Reworking a nanobody's CDR3 loop against YhbY

The surface this nanobody covered had two parts: a helix near the start of the target chain and a short strand with flanking loops near its end. The target was the ribosome assembly RNA-binding protein YhbY from a Marinimicrobia bacterium. Every structure and binding outcome here is a computed prediction, and none came from an assay.

Target sequence: MEINSKQKQLLKGVAHNTKPSIIIGKDGLTPGTLQSIKKALESKELIKIKFNAFKDSKNELAKNIELETKSSIISKIGNVFIYFRQNPDIEKRKYFLDKEI

Starting nanobody: QVQLQESGGGLEQPGGSLRLSCATSGVTADIDSIGWYRQAPGKQRELVATFLRGGRIKYADFVEGRFTISRDNAKNTVYLQMNGLRPEDTAVYYCHALLDYPDYGIYIPYWGQGTQVTVSS

Predicted starting complex, target first:
């Protein structure tokens, strides 16, 4: 799924006042943390992940999360990354992307 | 910033009435739908009533004519008049708007923070 730069800017604005759904602490990106991220994406589609640890490697970890969860990084602000993934179940989707413009 | 602010919730007796308000601000996109959802403890959020494009209105089957959605465009406010309240209507009621951003090719949902409606048993 491709998300263009204008869509990312709107999604960043929508996420601005939300609190992080996931916080990456000293234990890092564990299988349990990945499952928590996948569940948050499934329920909210648009989430924030905050890095309280691994700040020097946060960009690499953020990319790994994107790959492992099949989500898209919308934006980063300091140690906070915004991710988006539409629910594969169309009836559970909250955000809708036009297929034809 | 798009904001939806609900008010008018509270405690009522069975058969009573409440009027919910949703004040909207910051809307610069077309409204695809705007209305009300509710969520009772342990249940999924469900549609109550909504305006659709073209001025059409949709009510959930459980409303059974007891609730009426209305709007005042001069005040940017959508209302839910709730009559004949039942204990099963107890829930948090959320204002929801789906905004159409055609230049961006995306529809974005916005939610209020919710207002509690409690109907005593």
């Amino acid at each position: 799924m491709e998300i263009n730069s204008k869509q990312k800017q709107l999604l960043k604005g929508v996420a601005h006042n939300t609190k992080p759904s996931i916080i990456i602490g000293k234990d890092g990106l564990t299988p349990g943390t990945l499952q928590s991220i996948k569940k948050a994406l499934e329920s909210k589609e648009l989430i924030k992940i905050k890095f309280n640890a691994f700040k020097d490697s946060k960009n690499e970890l953020a990319k790994n999360i994107e790959l492992e969860t099949k989500s898209s990084i919308i934006s980063k602000i300091g140690n906070v990354f915004i991710y988006f993934r539409q629910n594969p179940d169309i009836e559970k989707r909250k955000y809708f992307l036009d297929k034809e413009i | 910033q798009v904001q939806l602010q609900e008010s008018g919730g509270g405690l009522e007796q069975p058969g009573g009435s409440l009027r919910l308000s949703c004040a909207t601000s910051g809307v610069t996109a077309d409204i695809d739908s705007i209305g009300w959802y509710r969520q009772a403890p342990g249940k999924q959020r469900e549609l109550v009533a909504t305006f659709l494009r073209g001025g059409r209105i949709k009510y959930a089957d459980f409303v059974e004519g007891r609730f009426t959605i209305s709007r005042d465009n001069a005040k940017n406010t959508v209302y839910l008049q709730m009559n004949g309240l039942r204990p099963e209507d107890t829930a948090v009621y959320y204002c929801h708007a789906l905004l159409d951003y055609p230049d961006y090719g995306i529809y974005i949902p916005y939610w209020g923070q919710g207002t509690q409606v409690t109907v005593s048993s």

Numbering runs sequentially along each chain, without an antibody scheme. The binder's contacts came from CDR3. Its Tyr101, Tyr104, Ile106 and Ile108 lay against the target's helix, while its Leu98 and the stretch from Gly105 to Pro109 met the strand region. Each round was built on the working design, the best one so far.

Round 1. Y104S/G105E/I106L was predicted to underperform the starting design. These binder residues had covered the target's Lys6, Leu10, Leu11 and Leu97 and hydrogen-bonded to its Gln7 and Asp98. The variant had no reliable placement, so no single replacement could be blamed.

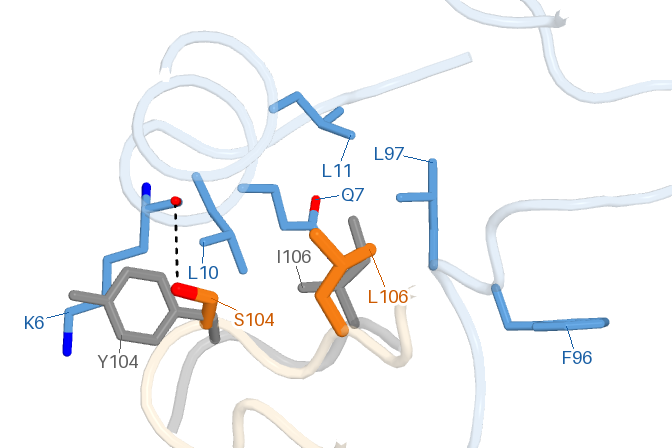
I106L and Y104S near the target's Lys6, Gln7, Leu10 and Leu11, with old side chains gray, new ones orange and target residues blue. Only one of the repeated predictions is pictured each time, with dashes for its possible hydrogen bonds; the text goes by what most predictions agree on, which may be fewer bonds.

Round 2. The affinity of L98M was estimated to be lower than the working design's. The binder's Leu98 had rested on the target's Phe96, and with methionine the binding geometry became uncertain. A compact, branched side chain may have suited that ring better than a flexible one.

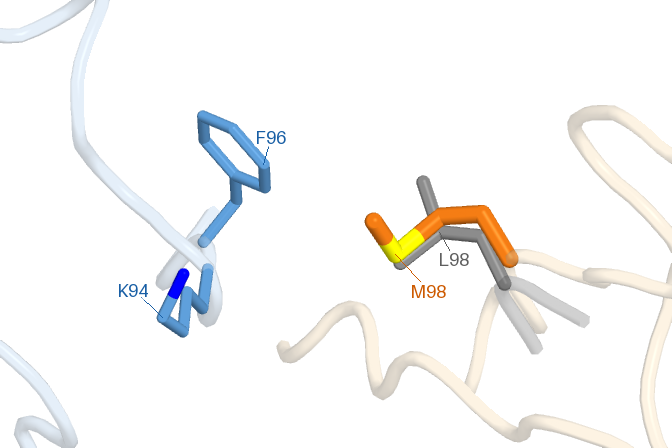
L98M beside the target's Lys94 and Phe96.

Round 3. Y107K was predicted to be a much stronger binder, and it became the working design. Like the tyrosine, lysine lay against the target's Phe96 and shared a backbone hydrogen bond with it. The unchanged contacts did not explain the gain. Positive charge might have suited the nearby target Asp98, but no salt bridge appeared.

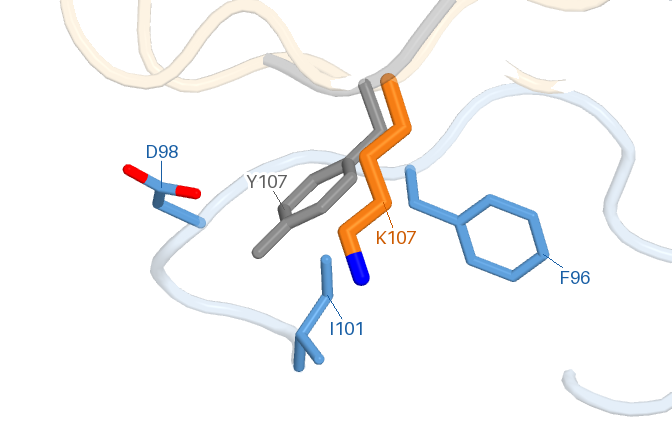
Y107K with the target's Phe96, Asp98 and Ile101.

Round 4. The sequence containing Y104P/G105R/I108P bound far more loosely in the model. The binder's Tyr104 and Ile108 had both covered the target's Leu10, and no dependable arrangement emerged without them. Prolines restrict the backbone and arginine needs far more room than glycine, so any of these could have disturbed the loop.

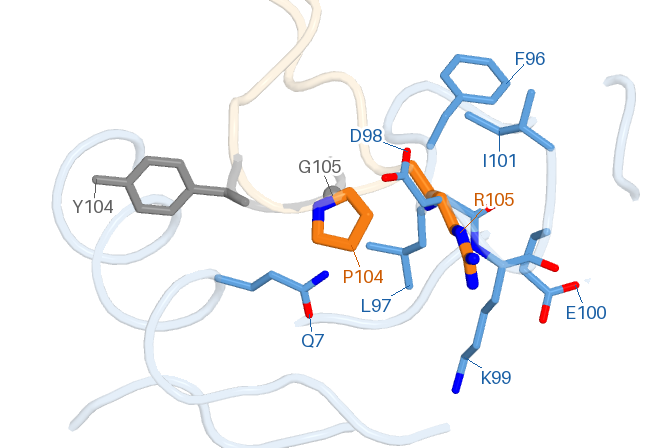
G105R and Y104P, overlaid on the earlier pose, near the target's Gln7, Leu97 and Asp98.

Round 5. With G105L/I106E/P109V, the predicted hold on the target loosened sharply, and the docking was uncertain. The binder's Ile106 had sat against the target's Leu11 and Leu97, where a charged glutamate would plausibly be costly, though its effect was not isolated.

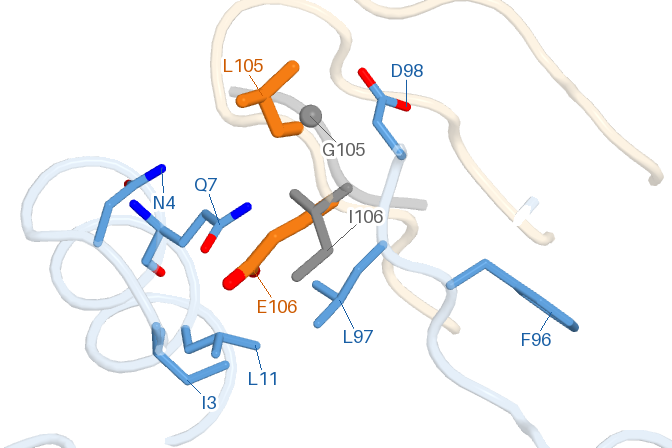
I106E and G105L, overlaid on the earlier pose, near the target's Gln7, Leu11 and Leu97.

Round 6. I106K/P109L/Y110D was computed to bind much more weakly, again without a trustworthy pose. It put charges where the binder's Ile106 had met the target's leucines and its Tyr110 had touched the target's Val14. Those greasy surfaces probably offered a charge little in return for shedding water.

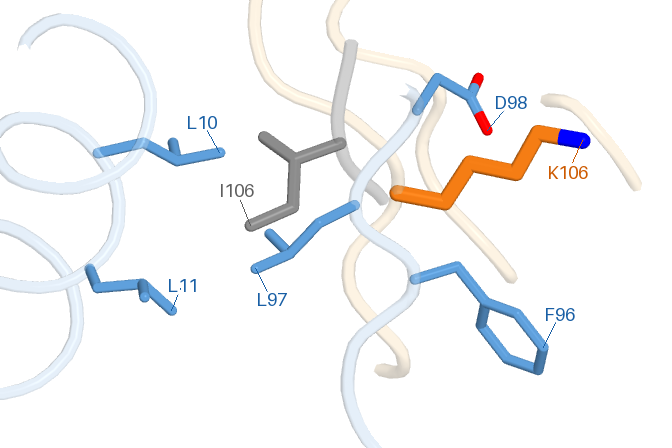
I106K among the target's Leu10, Leu11 and Leu97.

Round 7. D103G roughly matched the working design in predicted binding and was not kept. Aspartate and glycine each only grazed the target's Lys6, suggesting that this binder side chain contributed little.

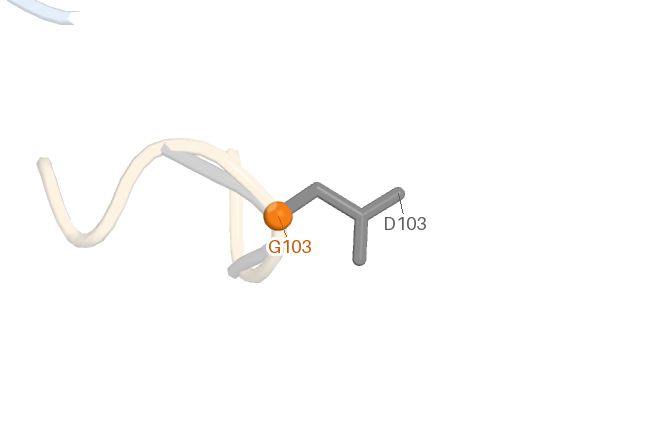
D103G, with no target residue near enough to draw.

Round 8. The estimated affinity of I106V fell below the working design's. The shorter valine kept the target's Leu97 but traded its Leu11 for Gln7, and the binder's Tyr104 lost its backbone hydrogen bond to that glutamine. In this setting, removing one carbon apparently loosened the fit against the helix.

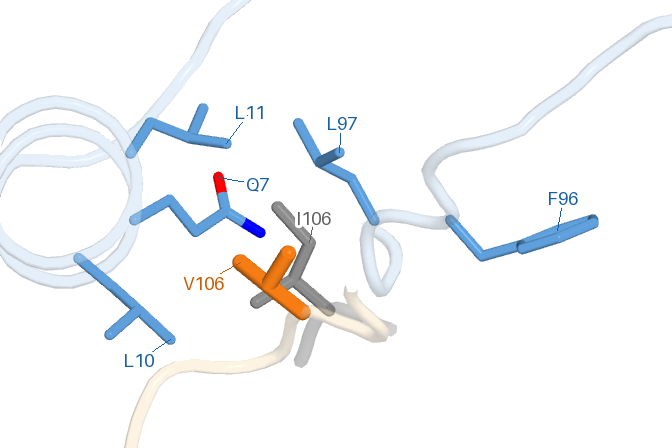
I106V near the target's Gln7, Leu11 and Leu97.

Round 9. Y101F/G105H/I108F was probably a far weaker binder, by the prediction. The binder's Gly105 had linked the target's Gln7 and Asp98 through its backbone, while Tyr101 and Ile108 shared the target's Leu10. New rings at 105 and 108 may have crowded the site, but no clear placement was available to confirm that.

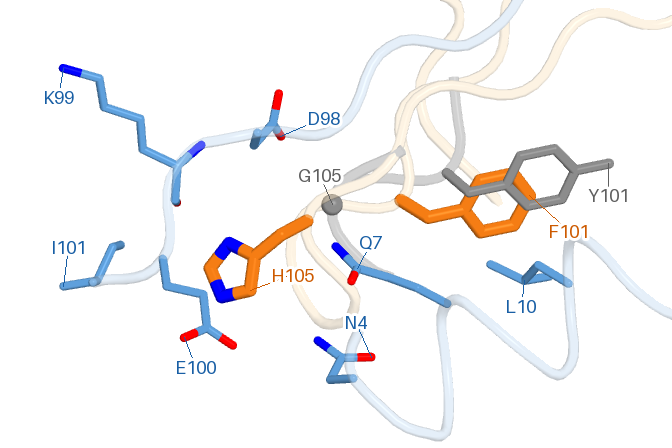
G105H and Y101F near the target's Gln7, Leu10 and Asp98.

Round 10. The sequence with K107Y/I108Y/Y110W was modelled as binding far more loosely and could not be positioned with confidence. It undid the favorable lysine and enlarged two binder residues that had touched the target's Val14. The reversal alone could have accounted for much of the loss.

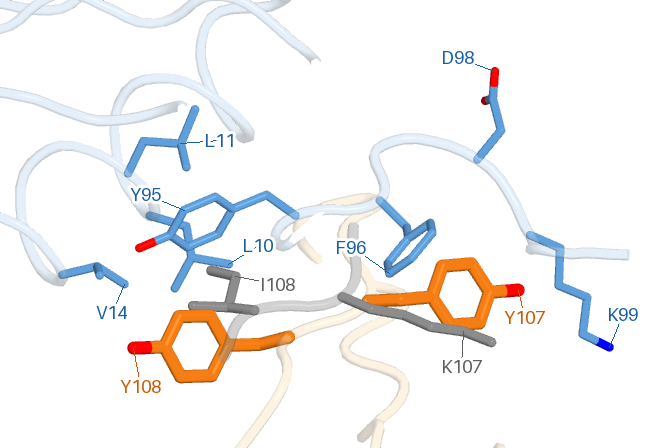
K107Y and I108Y near the target's Val14, Tyr95 and Phe96.

Round 11. With L98V/Y104L/K107R, the computed grip slackened greatly. The binder's Val98 no longer reached the target's Phe96, Leu104 lost the target's Leu10, and Gly105 lost its hydrogen bond to the target's Gln7. Arginine preserved the lysine's contacts, so the smaller side chains were the likelier, though unproven, cause.

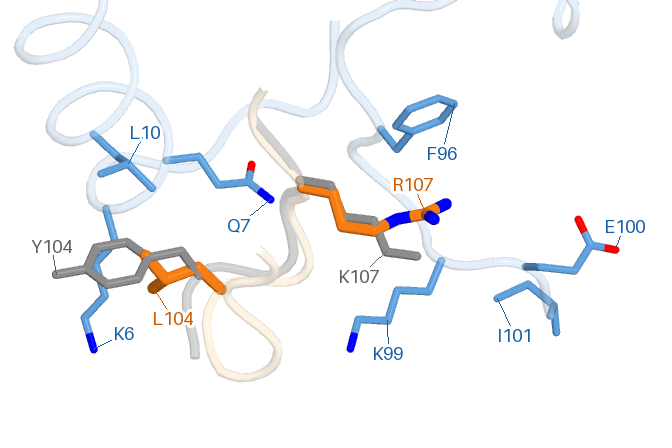
Y104L and K107R with the target's Lys6, Leu10 and Phe96.

Round 12. K107W was predicted to bind much more weakly. Lysine had both touched and backbone-bonded the target's Phe96, whereas tryptophan left the complex poorly defined. Together with round 3, this suggested that a slender, charged side chain suited the position better than a large ring.

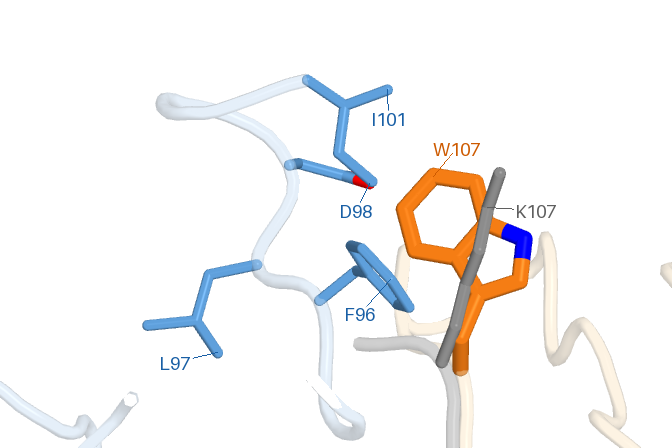
K107W, overlaid on the earlier pose, beside the target's Phe96 and Asp98.

Round 13. Y101D fell far short of the working design in the calculations. The binder's tyrosine had covered the target's Leu10, and the variant found no convincing pose. A short, charged aspartate was presumably a poor partner for leucine.

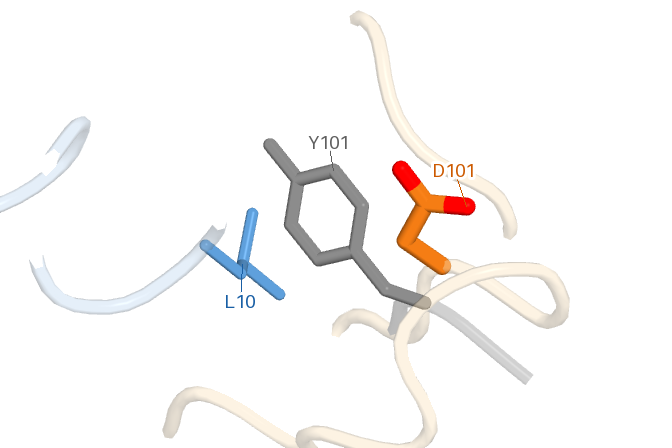
Y101D beside the target's Leu10.

Round 14. The affinity of Y101S was estimated to be far lower, with the placement again unresolved. Serine carried no charge, so the common thread with round 13 seemed to be loss of the binder's ring against the target's Leu10.

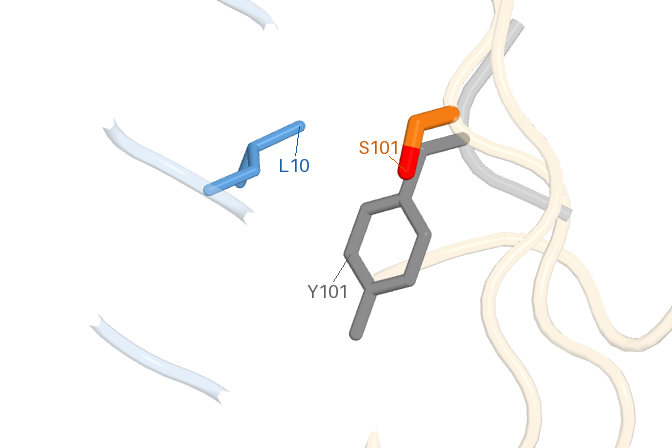
Y101S beside the target's Leu10.

Round 15. I106L/I108V/P109E was expected to be a much weaker binder. Its Leu106 added contacts with the target's Gln7 and Leu10, and Glu109 formed a backbone hydrogen bond with the target's Lys94. However, the binder's Val108 gave up the target's Leu10 and Val14, and Glu109 gave up its Tyr95. The binder's Tyr104 also lost its bond to the target's Gln7 while picking up Gln9. The new contacts evidently did not compensate.

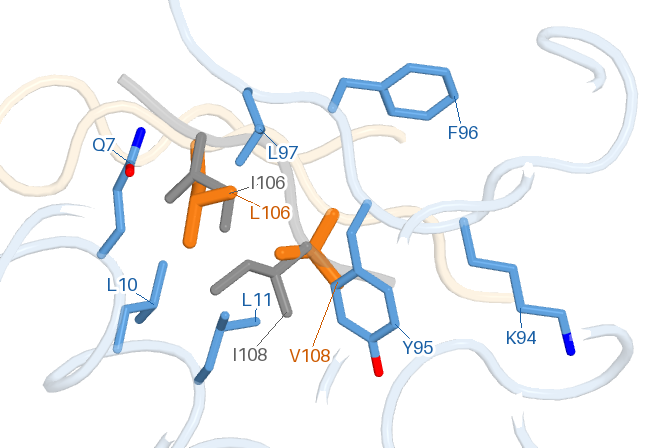
I106L and I108V among the target's Leu10, Leu11, Tyr95 and Leu97.

Round 16. The sequence containing Y104V/I108V/P109E bound far more loosely in the prediction. The binder's Val104 retained the tyrosine's partners, while Val108 again touched only the target's Tyr95 and Glu109 again bonded to its Lys94. The pair shared with round 15 was therefore suspect, although neither member was tested alone.

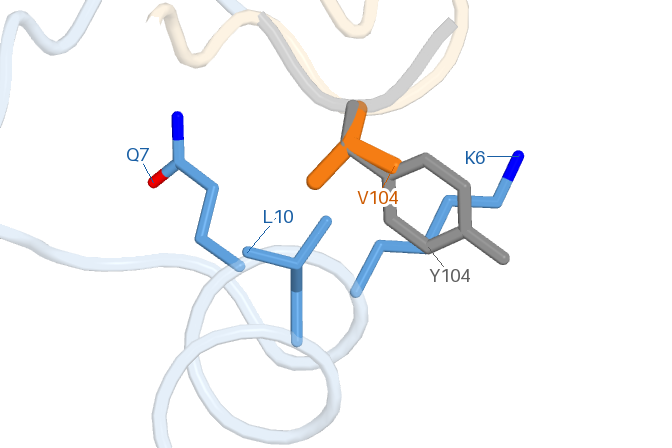
Y104V against the target's Lys6, Gln7 and Leu10.

Round 17. With Y101V/D103N/P109Y, the modelled hold weakened greatly, and no credible pose remained. The binder lost its ring on the target's Leu10, as in rounds 13 and 14. Tyrosine also added bulk where proline had met the target's Lys94 and Tyr95, and either change could have mattered.

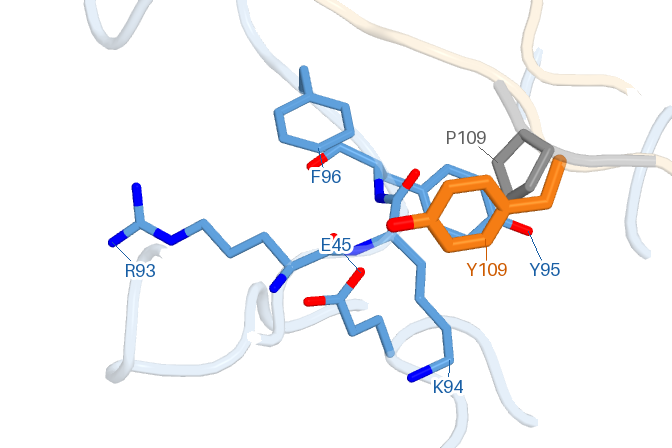
P109Y, overlaid on the earlier pose, near the target's Arg93, Lys94 and Tyr95.

Round 18. P102S/I106V/P109S was computed to bind much more strongly and became the working design. Unlike proline, the binder's Ser109 had a backbone NH to donate, and it paired with the backbone of the target's Lys94 and made a further hydrogen bond to that residue. Val106 lay against the target's Gln7, Leu10 and Leu97, while Ser102, like its predecessor, made no lasting contact. Nearby, the binder's Ile108 shifted from the target's Leu10 to Lys94, Lys107 stopped leaning on Phe96, and Tyr104 gained Gln9 but lost its bond to Gln7. Closer strand pairing was a plausible explanation, yet glutamate had also paired there and I106V alone had hurt, so the credit belonged to the combination.

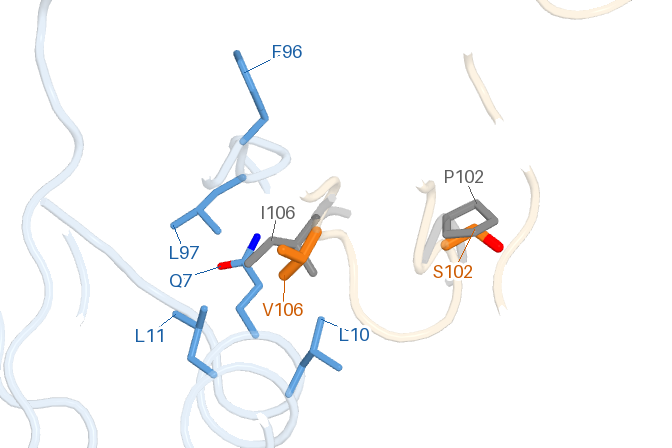
I106V and P102S, with the target's Gln7, Leu10 and Leu97.

Round 19. G105D/K107S/I108L was predicted to underperform the new working design by a wide margin. The binder's Asp105 gained a hydrogen bond to the target's Asn4 but lost glycine's backbone pairing with the target's Asp98. Ser107 kept its backbone bond to the target's Phe96, and Leu108 kept the target's Tyr95 but lost Lys94. The strand seemed less securely held, though the three effects could not be separated.

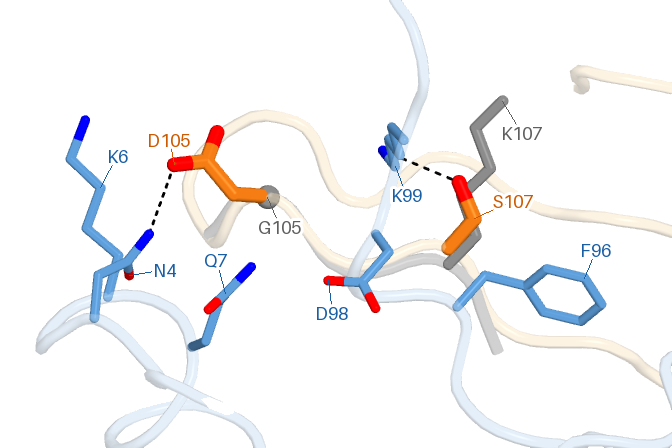
G105D and K107S near the target's Asn4, Gln7, Phe96 and Asp98.

The best design came from round 18 and carried P102S/I106V/Y107K/P109S. Its interface was modelled with confidence, and its predicted binding was far better than the starting nanobody's.

Final sequence: QVQLQESGGGLEQPGGSLRLSCATSGVTADIDSIGWYRQAPGKQRELVATFLRGGRIKYADFVEGRFTISRDNAKNTVYLQMNGLRPEDTAVYYCHALLDYSDYGVKISYWGQGTQVTVSS

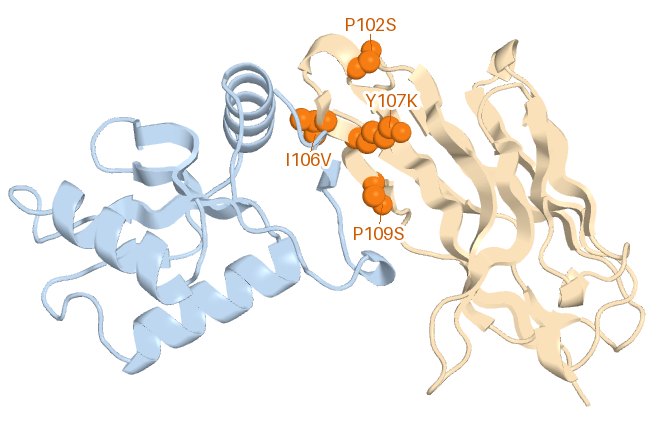
The final complex, with the target pale blue, the binder pale orange and side chains that differ from the start as orange spheres.

For this target, the predictions favored a CDR3 that paired with the strand while covering the helix. The binder's Gly105, Lys107 and Ser109 bonded backbone to backbone with the target's Asp98, Phe96 and Lys94. Lysine beat the aromatic rings tried at 107, and serine at 109 helped as part of a combination. Every variant that replaced Gly105 fared worse, though always with other changes.

The predictions also favored nonpolar cover: the binder's Tyr101 and Tyr104 on the target's Leu10, its Leu98 on Phe96, a branched aliphatic residue at 106 on Leu97, and its Ile108 on Tyr95. Binder position 103 tolerated glycine. The clearest things to avoid were small polar residues at 101, tryptophan at 107 and methionine at 98, with less direct evidence against charge at 106 and any departure from isoleucine at 108.